Engineer: The target is archaeal 30S ribosomal protein S9: MAQALRVDPYKTVFVGKRKEAVARLKVERGQGRVMINGMPVELIGNWVVREKILVPLRLAEEVWRTHNFYINVQGGGIMGQADACAIAIARAIVAIDPDLKPVIERYDYHLLSGDPRRTEPKKPNRRSARRFKQKSYR

The starting minibinder is: SEFQRAVRTIARAYTVEELIKLVRRMIRITGAEIRYLERNARSPDQLEMLRRLKIFQRRARFWLKALEEHGDPLAYLVYYGNQ

Backbone model:
């Protein structure tokens, strides 16, 4: 459900989860800083980890250039943590610029779907919206 | 190089004192990953990662040395950038 009027990206903590890893992201307007547990992403030596984190930002360069991303990640292994960070970043990007959602989904729909064991999302799904309309008439 | 680009980017954003703390932490984190891979790496991809992490940490130690000796965020590029 679109909720742009209900969610201010700059007052929201975005959460990404992968296996046991949980990433919590705060975004602010800025100049492209990406911090993982207090470490600039550029200083991560493991290039596979670094690239996993940066992929959603490379798909959204304008958002990247105009924002700073601060991420705390805990739990799981090093690759799960990288995936959790990427998921949190992708969610923040879409909250800032919803037009980028198809771009990110075309590249890797799992960045916006969460748990990889989930059934692949079909289109925005009226039938699975039972959870949406379940108790709420909102 | 990729490391030289990272030095240029990060050096512009931080004071020397902040950089020393960051680079020391960077060395510590990378060291833990190196030790894990030394015990556990089996595949060619893991062994290549181990090799690359050792190079990365060596360059980070030169960067720390440059920061401590010269007090200049960019001294690494002048004195050790071709390492």
């Amino acid at each position: 459900m679109a909720q742009a009027l209900r969610v201010d990206p700059y007052k929201t903590v975005f959460v990404g989860k992968r296996k046991e890893a949980v990433a919590r992201l705060k975004v602010e307007r800025g100049q492209g800083r990406v911090m993982i547990n207090g470490m600039p992403v550029e200083l991560i030596g493991n290039w596979v980890v670094r690239e996993k984190i940066l992929v959603p930002l490379r798909l959204a360069e304008e958002v990247w250039r105009t924002h700073n991303f601060y991420i705390n990640v805990q739990g799981g292994g090093i690759m799960g943590q990288a995936d959790a960070c990427a998921i949190a970043i992708a969610r923040a990007i879409v909250a800032i610029d919803p037009d980028l959602k198809p771009v990110i989904e075309r590249y890797d729909y799992h960045l916006l779907s969460g748990d990889p064991r989930r059934t692949e999302p079909k289109k925005p799904n009226r039938r699975s919206a039972r959870r949406f309309k379940q108790k709420s008439y909102r | 190089s990729e490391f030289q680009r990272a030095v240029r980017t990060i050096a512009r954003a931080y004071t020397v004192e902040e950089l020393i703390k960051l680079v020391r932490r960077m060395i510590r984190i990378t060291g833990a990953e190196i030790r894990y891979l030394e015990r556990n790496a089996r595949s060619p991809d893991q062994l290549e990662m181990l090799r690359r992490l050792k190079i990365f940490q060596r360059r980070a130690r030169f960067w720390l040395k440059a920061l401590e000796e010269h007090g200049d965020p960019l001294a690494y590029l002048v004195y050790y950038g071709n390492q």

All structures and binding outcomes here are computed predictions, not laboratory measurements.

Binder Ala13 grazes target Arg33, while binder Arg25 hydrogen-bonds to the target's Asn37 backbone and rests against its Met39. If I introduce A13K and R25F, does binding go down?

Analyst: Yes, predicted binding drops sharply. Lys13 reaches the target's Gln31–Arg33 loop and forms a salt bridge with its Glu42, but Phe25 merely leans on target Gly38. Phenylalanine's side chain cannot replace arginine's hydrogen bond, which may outweigh the gains, though neither mutation is isolated.

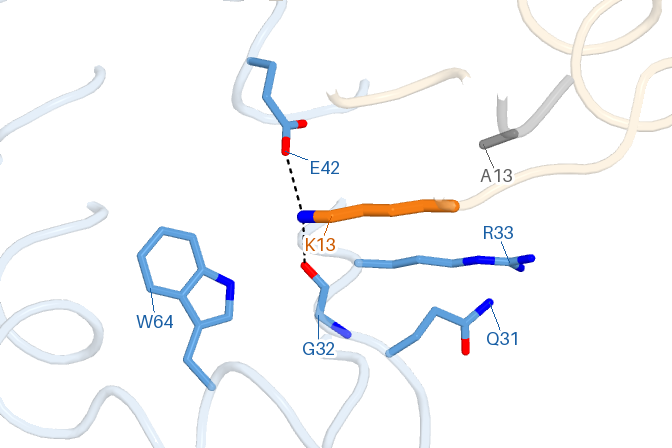
A13K is shown with the old side chain gray, the new one orange, and target residues including Gln31, Gly32, Arg33 and Glu42 blue. These views use one predicted model apiece and draw its polar contacts as dashes; the discussion ignores those that don't recur across predictions.

Engineer: Back on the starting sequence, I pair A13V, beside target Arg33, with E33P, replacing a glutamate that hydrogen-bonds to target Asn46. Would one anticipate weaker predicted binding?

Analyst: Yes, much weaker binding is predicted, and no reliable bound arrangement emerges. Proline probably disrupts the binder's second helix as well as removing that bond, although valine may contribute.

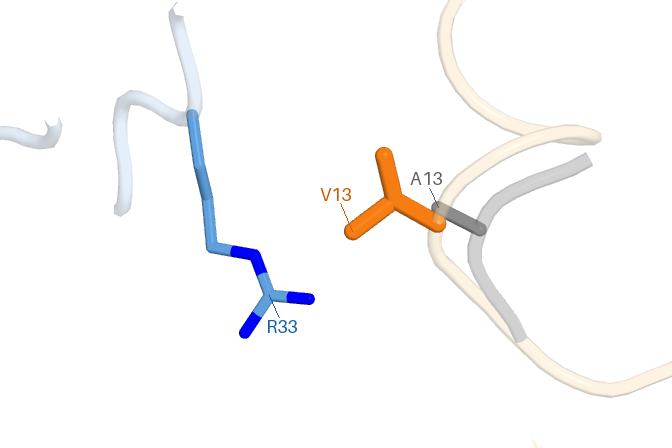
A13V is shown beside target Arg33.

Engineer: Ile10, in the binder's first helix, sits against target Pro40, Glu42 and Leu43. Is I10L likely to be harmful to binding?

Analyst: No, it is predicted to be beneficial, so this variant becomes the parent sequence. Leu10 touches the same residues, while binder Ala13 and Tyr14 gain contacts with target Arg33 and a few others are lost. Leucine branches farther from the backbone, which may let the helix settle better.

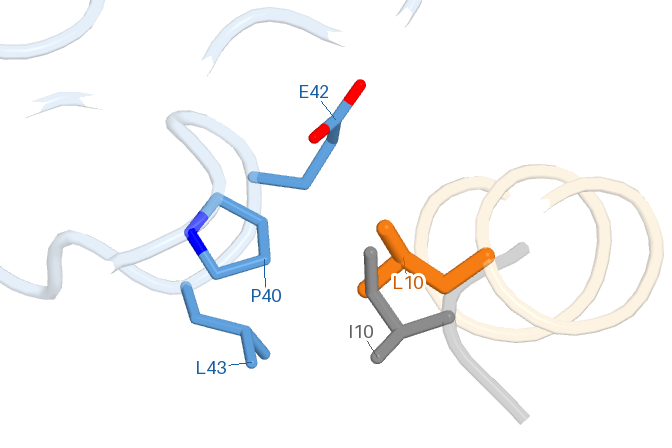
I10L is shown with target Pro40, Glu42 and Leu43.

Engineer: In the binder's second helix, Arg25 now hydrogen-bonds to the target backbone at Asn37 and Gly38 and lies against Met39. Comment on whether R25S favours or disfavours binding.

Analyst: It strongly disfavours predicted binding. Ser25 makes no consistent contact, and binder Tyr14 loses target Pro40. Serine is presumably too short to reach the backbone carbonyls that accept arginine's hydrogen bonds.

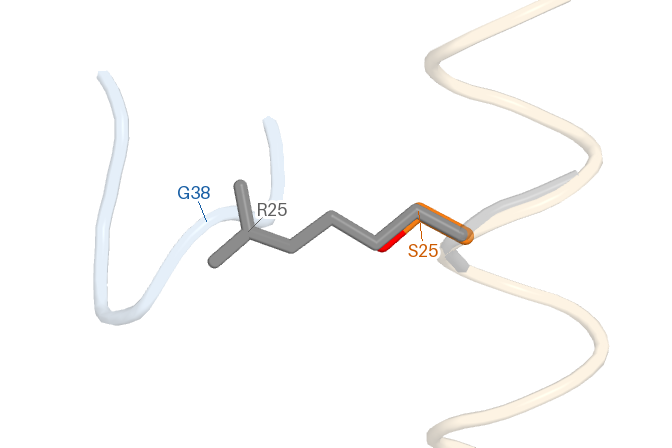
R25S is shown near target Gly38, with the old binder laid onto the new pose.

Engineer: Binder Met26 contacts target Met39 and Leu43, and binder Met49, in the third helix, contacts target Asn46 and Trp47. Which direction does binding move with M26A and M49S?

Analyst: Upward in the prediction, and both mutations join the parent sequence. The smaller residues only brush the target, while binder Leu53 regains contact with target Asn46. Removing bulk may ease the fit, but this variant alone cannot say which mutation matters.

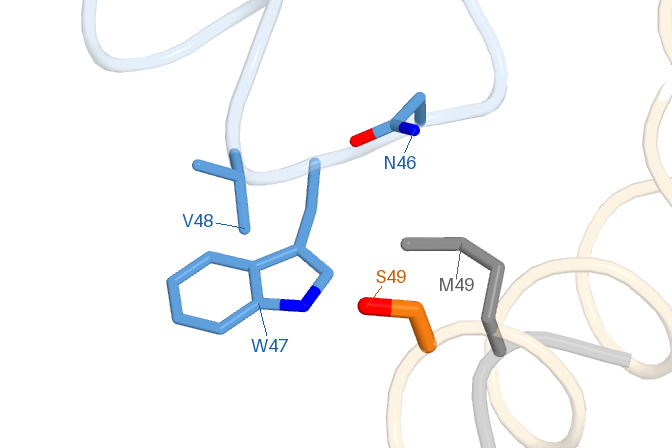
M49S is shown with target Asn46, Trp47 and Val48.

Engineer: Binder Leu10 lies against target Pro40, Glu42 and Leu43. Characterise the effect of reverting it with L10I.

Analyst: Unfavourable: modelled binding suffers, so leucine stays. Ile10 keeps the same partners, but binder Leu53 loses target Asn46, and binder Arg5 approaches the like-charged target Arg58. Leucine is preferred in both backgrounds, suggesting that side-chain shape matters here.

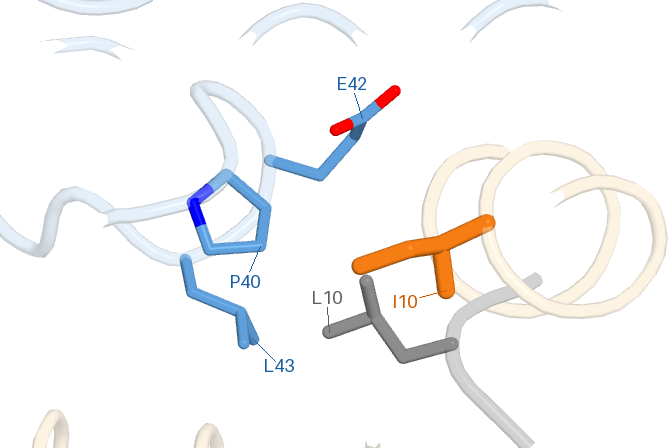
L10I is shown with target Pro40, Glu42 and Leu43.

Engineer: Binder Ser49 hardly reaches target Trp47 and Val48. So if I introduce S49M, does binding go down?

Analyst: No, predicted binding holds about steady, and the parent sequence keeps serine. Met49 contacts target Asn46, Trp47 and Val48 to no evident benefit. That points to M26A as the source of the earlier pair's gain.

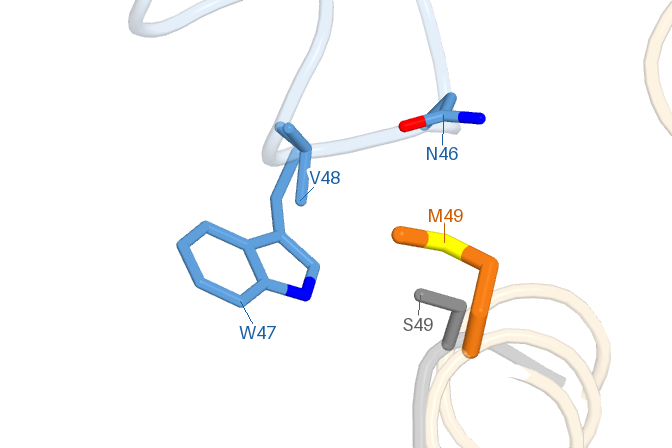
S49M is shown with target Asn46, Trp47 and Val48.

Engineer: Ile29, in the binder's second helix, just grazes target Met39. Would the I29L variant be expected to bind less well than the parent sequence?

Analyst: No, comparable binding is expected, and isoleucine stays. Leu29 makes the same glancing contact, so branching probably matters little at this peripheral position.

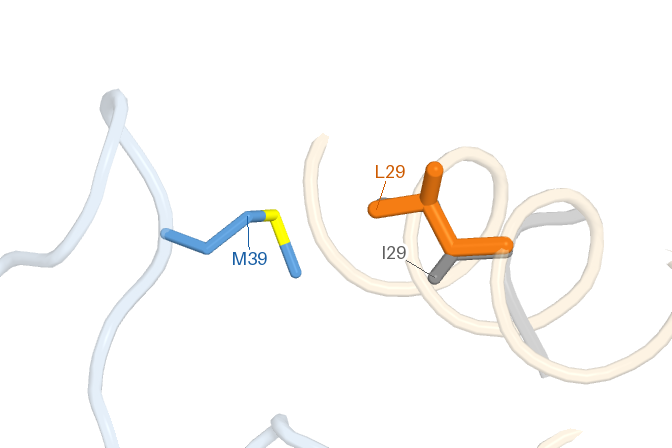
I29L is shown beside target Met39.

Engineer: Returning to binder Leu10, on target Pro40, Glu42 and Leu43, is L10P likely to be harmful?

Analyst: Yes, it is predicted to be very harmful. The binder cannot be placed on the target with confidence. Proline lacks the backbone hydrogen a helix needs, so it probably distorts the first helix while also removing leucine's packing.

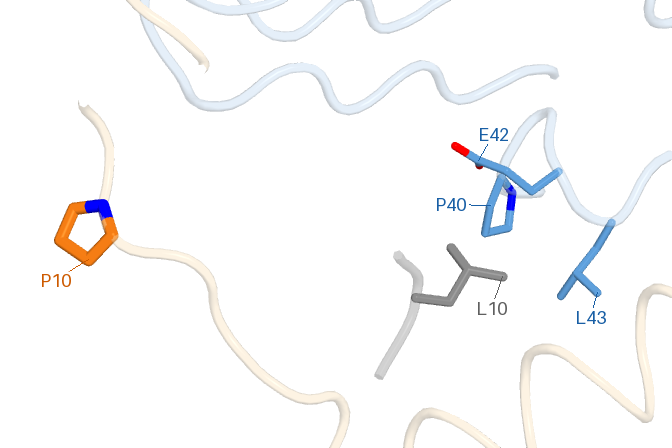
L10P is shown with target Pro40, Glu42 and Leu43, the variant laid onto the earlier design's pose.

Engineer: Binder Ala6 rests on target Glu42, and binder Ala26 skims target Met39 and Leu43. Comment on whether A6I with A26L favours or disfavours binding.

Analyst: The pair heavily disfavours computed binding. Ile6 still meets target Glu42 and Leu26 presses against target Met39 and Leu43, but the binder shifts, losing its Glu33 hydrogen bond to target Asn46 and contacts with target Gly45 and Trp47. Added bulk at either site may lever it out of position.

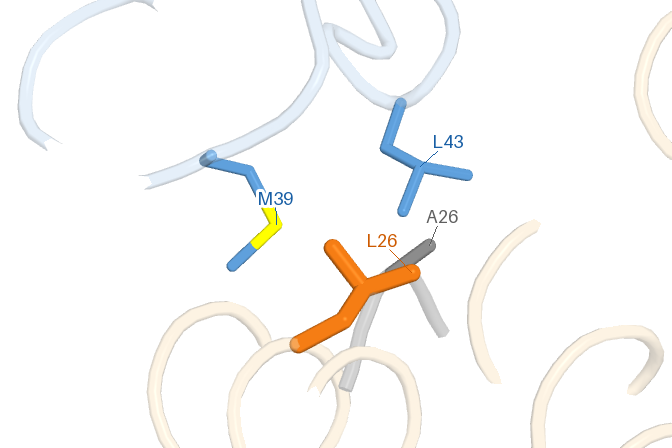
A26L is shown with target Met39 and Leu43.

Engineer: Which direction does binding move with A26I alone, at that light contact with target Met39 and Leu43?

Analyst: Steeply downward in the prediction, with no dependable placement of the binder. Together with the methionine and leucine variants, this suggests that binder position 26 has little room when the rest of the interface is well seated.

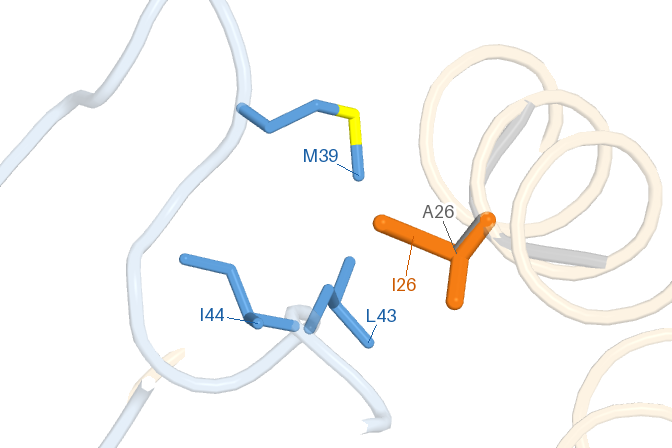
A26I is shown with target Met39, Leu43 and Ile44, the variant laid onto the earlier design's pose.

Engineer: Binder Glu2 forms a salt bridge with target Arg50, though it sits near target Glu51. Binder Phe56, in the third helix, covers target Leu43 and Gly45. Characterise the effect of E2N with F56V.

Analyst: Unfavourable: predicted binding suffers greatly. Asn2 loses the salt bridge, and Val56 reaches only target Gly45. The binder moves, and its Arg25 lets go of target Asn37 and Met39. Lost charge pairing, lost aromatic surface or both could be responsible.

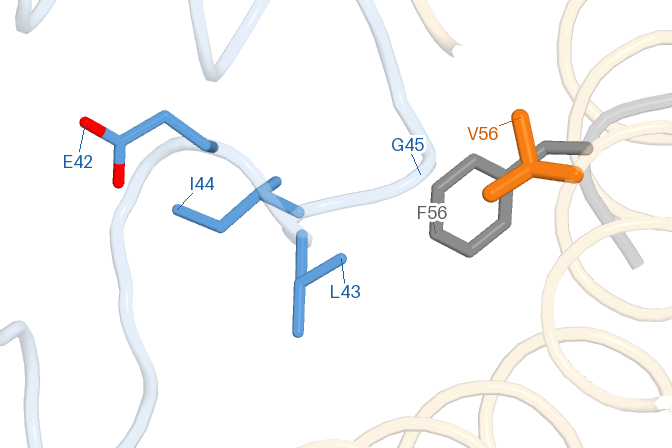
F56V is shown with target Glu42, Leu43, Ile44 and Gly45.

Engineer: Binder Ala13 makes a backbone hydrogen bond with target Arg33, and binder Arg52 lies against target Trp47. If I introduce A13Y and R52F, does binding go down?

Analyst: No, modelled binding stays about level, and neither is kept. Tyr13 hydrogen-bonds to the target's Gln31 backbone and leans on its Arg33, while Phe52 retains the Trp47 contact. Both sites may tolerate aromatic rings, or opposing effects may cancel.

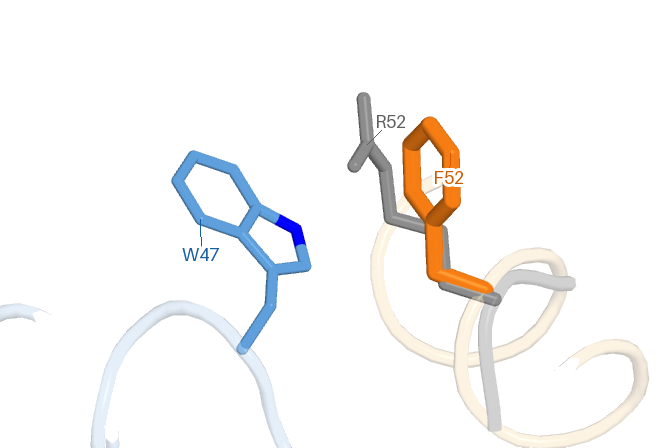
R52F is shown beside target Trp47.

Engineer: Binder Leu10 and Phe56 share target Leu43, with the former also on target Pro40 and Glu42 and the latter on Gly45. Would weaker binding be expected from L10V with F56A?

Analyst: Yes, far weaker binding is predicted, and no convincing complex emerges. Shrinking both side chains probably strips away much of the hydrophobic cover around target Leu43, though their separate costs are unknown.

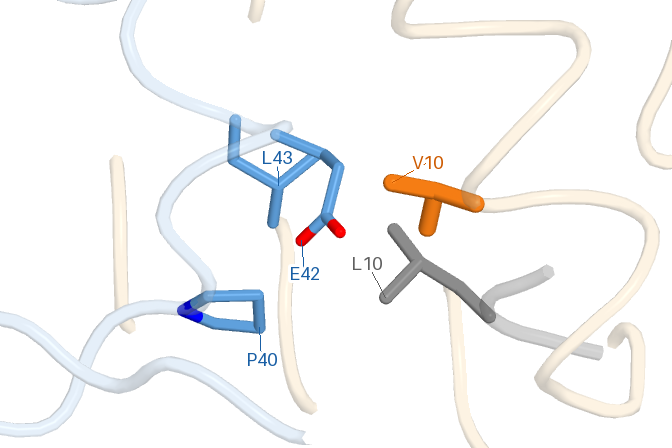
L10V is shown with target Pro40, Glu42 and Leu43.

Engineer: Take binder Glu2, paired with target Arg50, and binder Phe56, over target Leu43 and Gly45. Is E2Y with F56T likely to be harmful?

Analyst: Yes, severe harm is predicted. Tyr2 hydrogen-bonds to the target's Arg50 and Glu42 backbone, but Thr56 has no lasting contact and the binder shifts. Every variant that shrinks Phe56 fares badly, which suggests the ring matters, although each carries a second mutation.

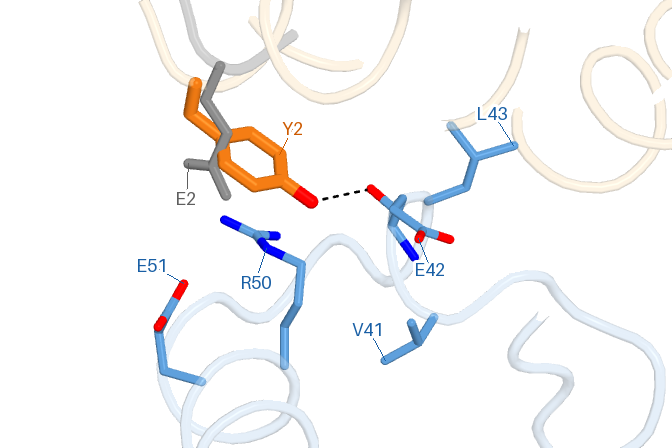
E2Y is shown with target residues including Glu42, Arg50 and Glu51.

Engineer: Leu53, in the binder's third helix, rests on target Gly45 and Asn46. Comment on whether L53E favours or disfavours binding.

Analyst: It disfavours predicted binding. Glu53 keeps both contacts and adds a hydrogen bond to target Asn46, so the contacts alone do not explain the decline. Partly burying a charge may cost more than the bond returns.

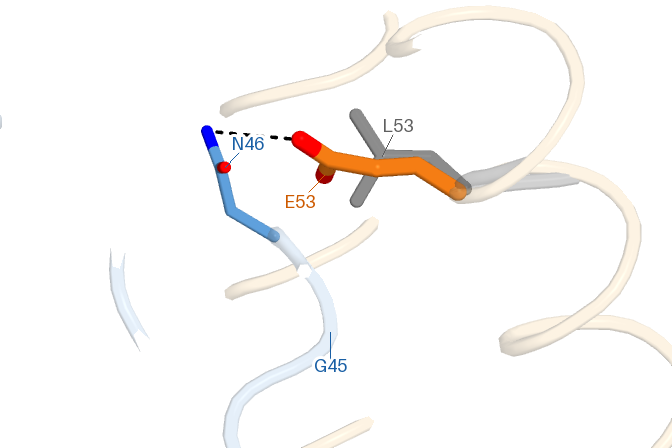
L53E is shown with target Gly45 and Asn46.

Engineer: Binder Ala13, at the end of the first helix, has its backbone hydrogen bond with target Arg33. Which direction does binding move with A13L?

Analyst: Upward, by prediction, and the mutation enters the parent sequence. Leu13 keeps that bond and nestles against target Gln31, Gly32 and Arg33, while binder Arg12 gains a hydrogen bond to the target's Gln31 backbone. Leucine seems to fill space along this loop without disturbing other contacts.

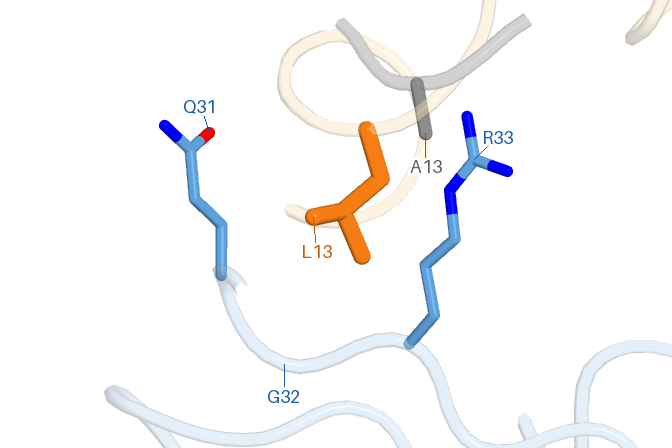
A13L is shown with target Gln31, Gly32 and Arg33.

Engineer: Which variant is best overall?

Analyst: The one carrying I10L, A13L, M26A and M49S, which has a confidently modelled interface and is predicted to bind far better than the start: SEFQRAVRTLARLYTVEELIKLVRRAIRITGAEIRYLERNARSPDQLESLRRLKIFQRRARFWLKALEEHGDPLAYLVYYGNQ

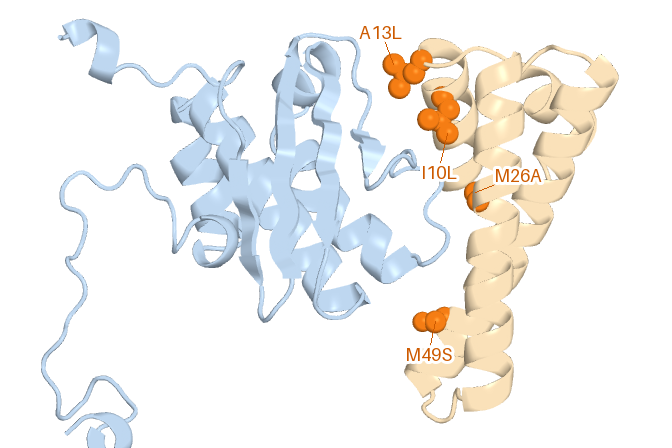
The whole final complex is shown with the target pale blue, the binder pale orange, and side chains that differ from the start as orange spheres.

Engineer: What does this target want from a binder?

Analyst: The predictions favour well-fitted hydrophobic side chains along the target's loops. That means leucine at binder position 10 against target Pro40, Glu42 and Leu43, leucine at 13 along target Gln31–Arg33, and leucine at 53 on target Gly45 and Asn46. They also favour binder Arg25, a long hydrogen-bond donor reaching the target backbone at Asn37 and Gly38, beside a small alanine at 26.

Binder Phe56 over target Leu43 and binder Glu2 opposite target Arg50 look worth keeping, though that evidence comes from paired mutations. Binder positions 29 and 49, and perhaps 52, tolerate the alternatives tried.

On the binder, the predictions argue against proline in the helices, bulk at 26, a short side chain at 25, isoleucine at 10 and a negative charge at 53. Extra contacts alone do not ensure better predicted binding, especially when they come at the expense of existing ones.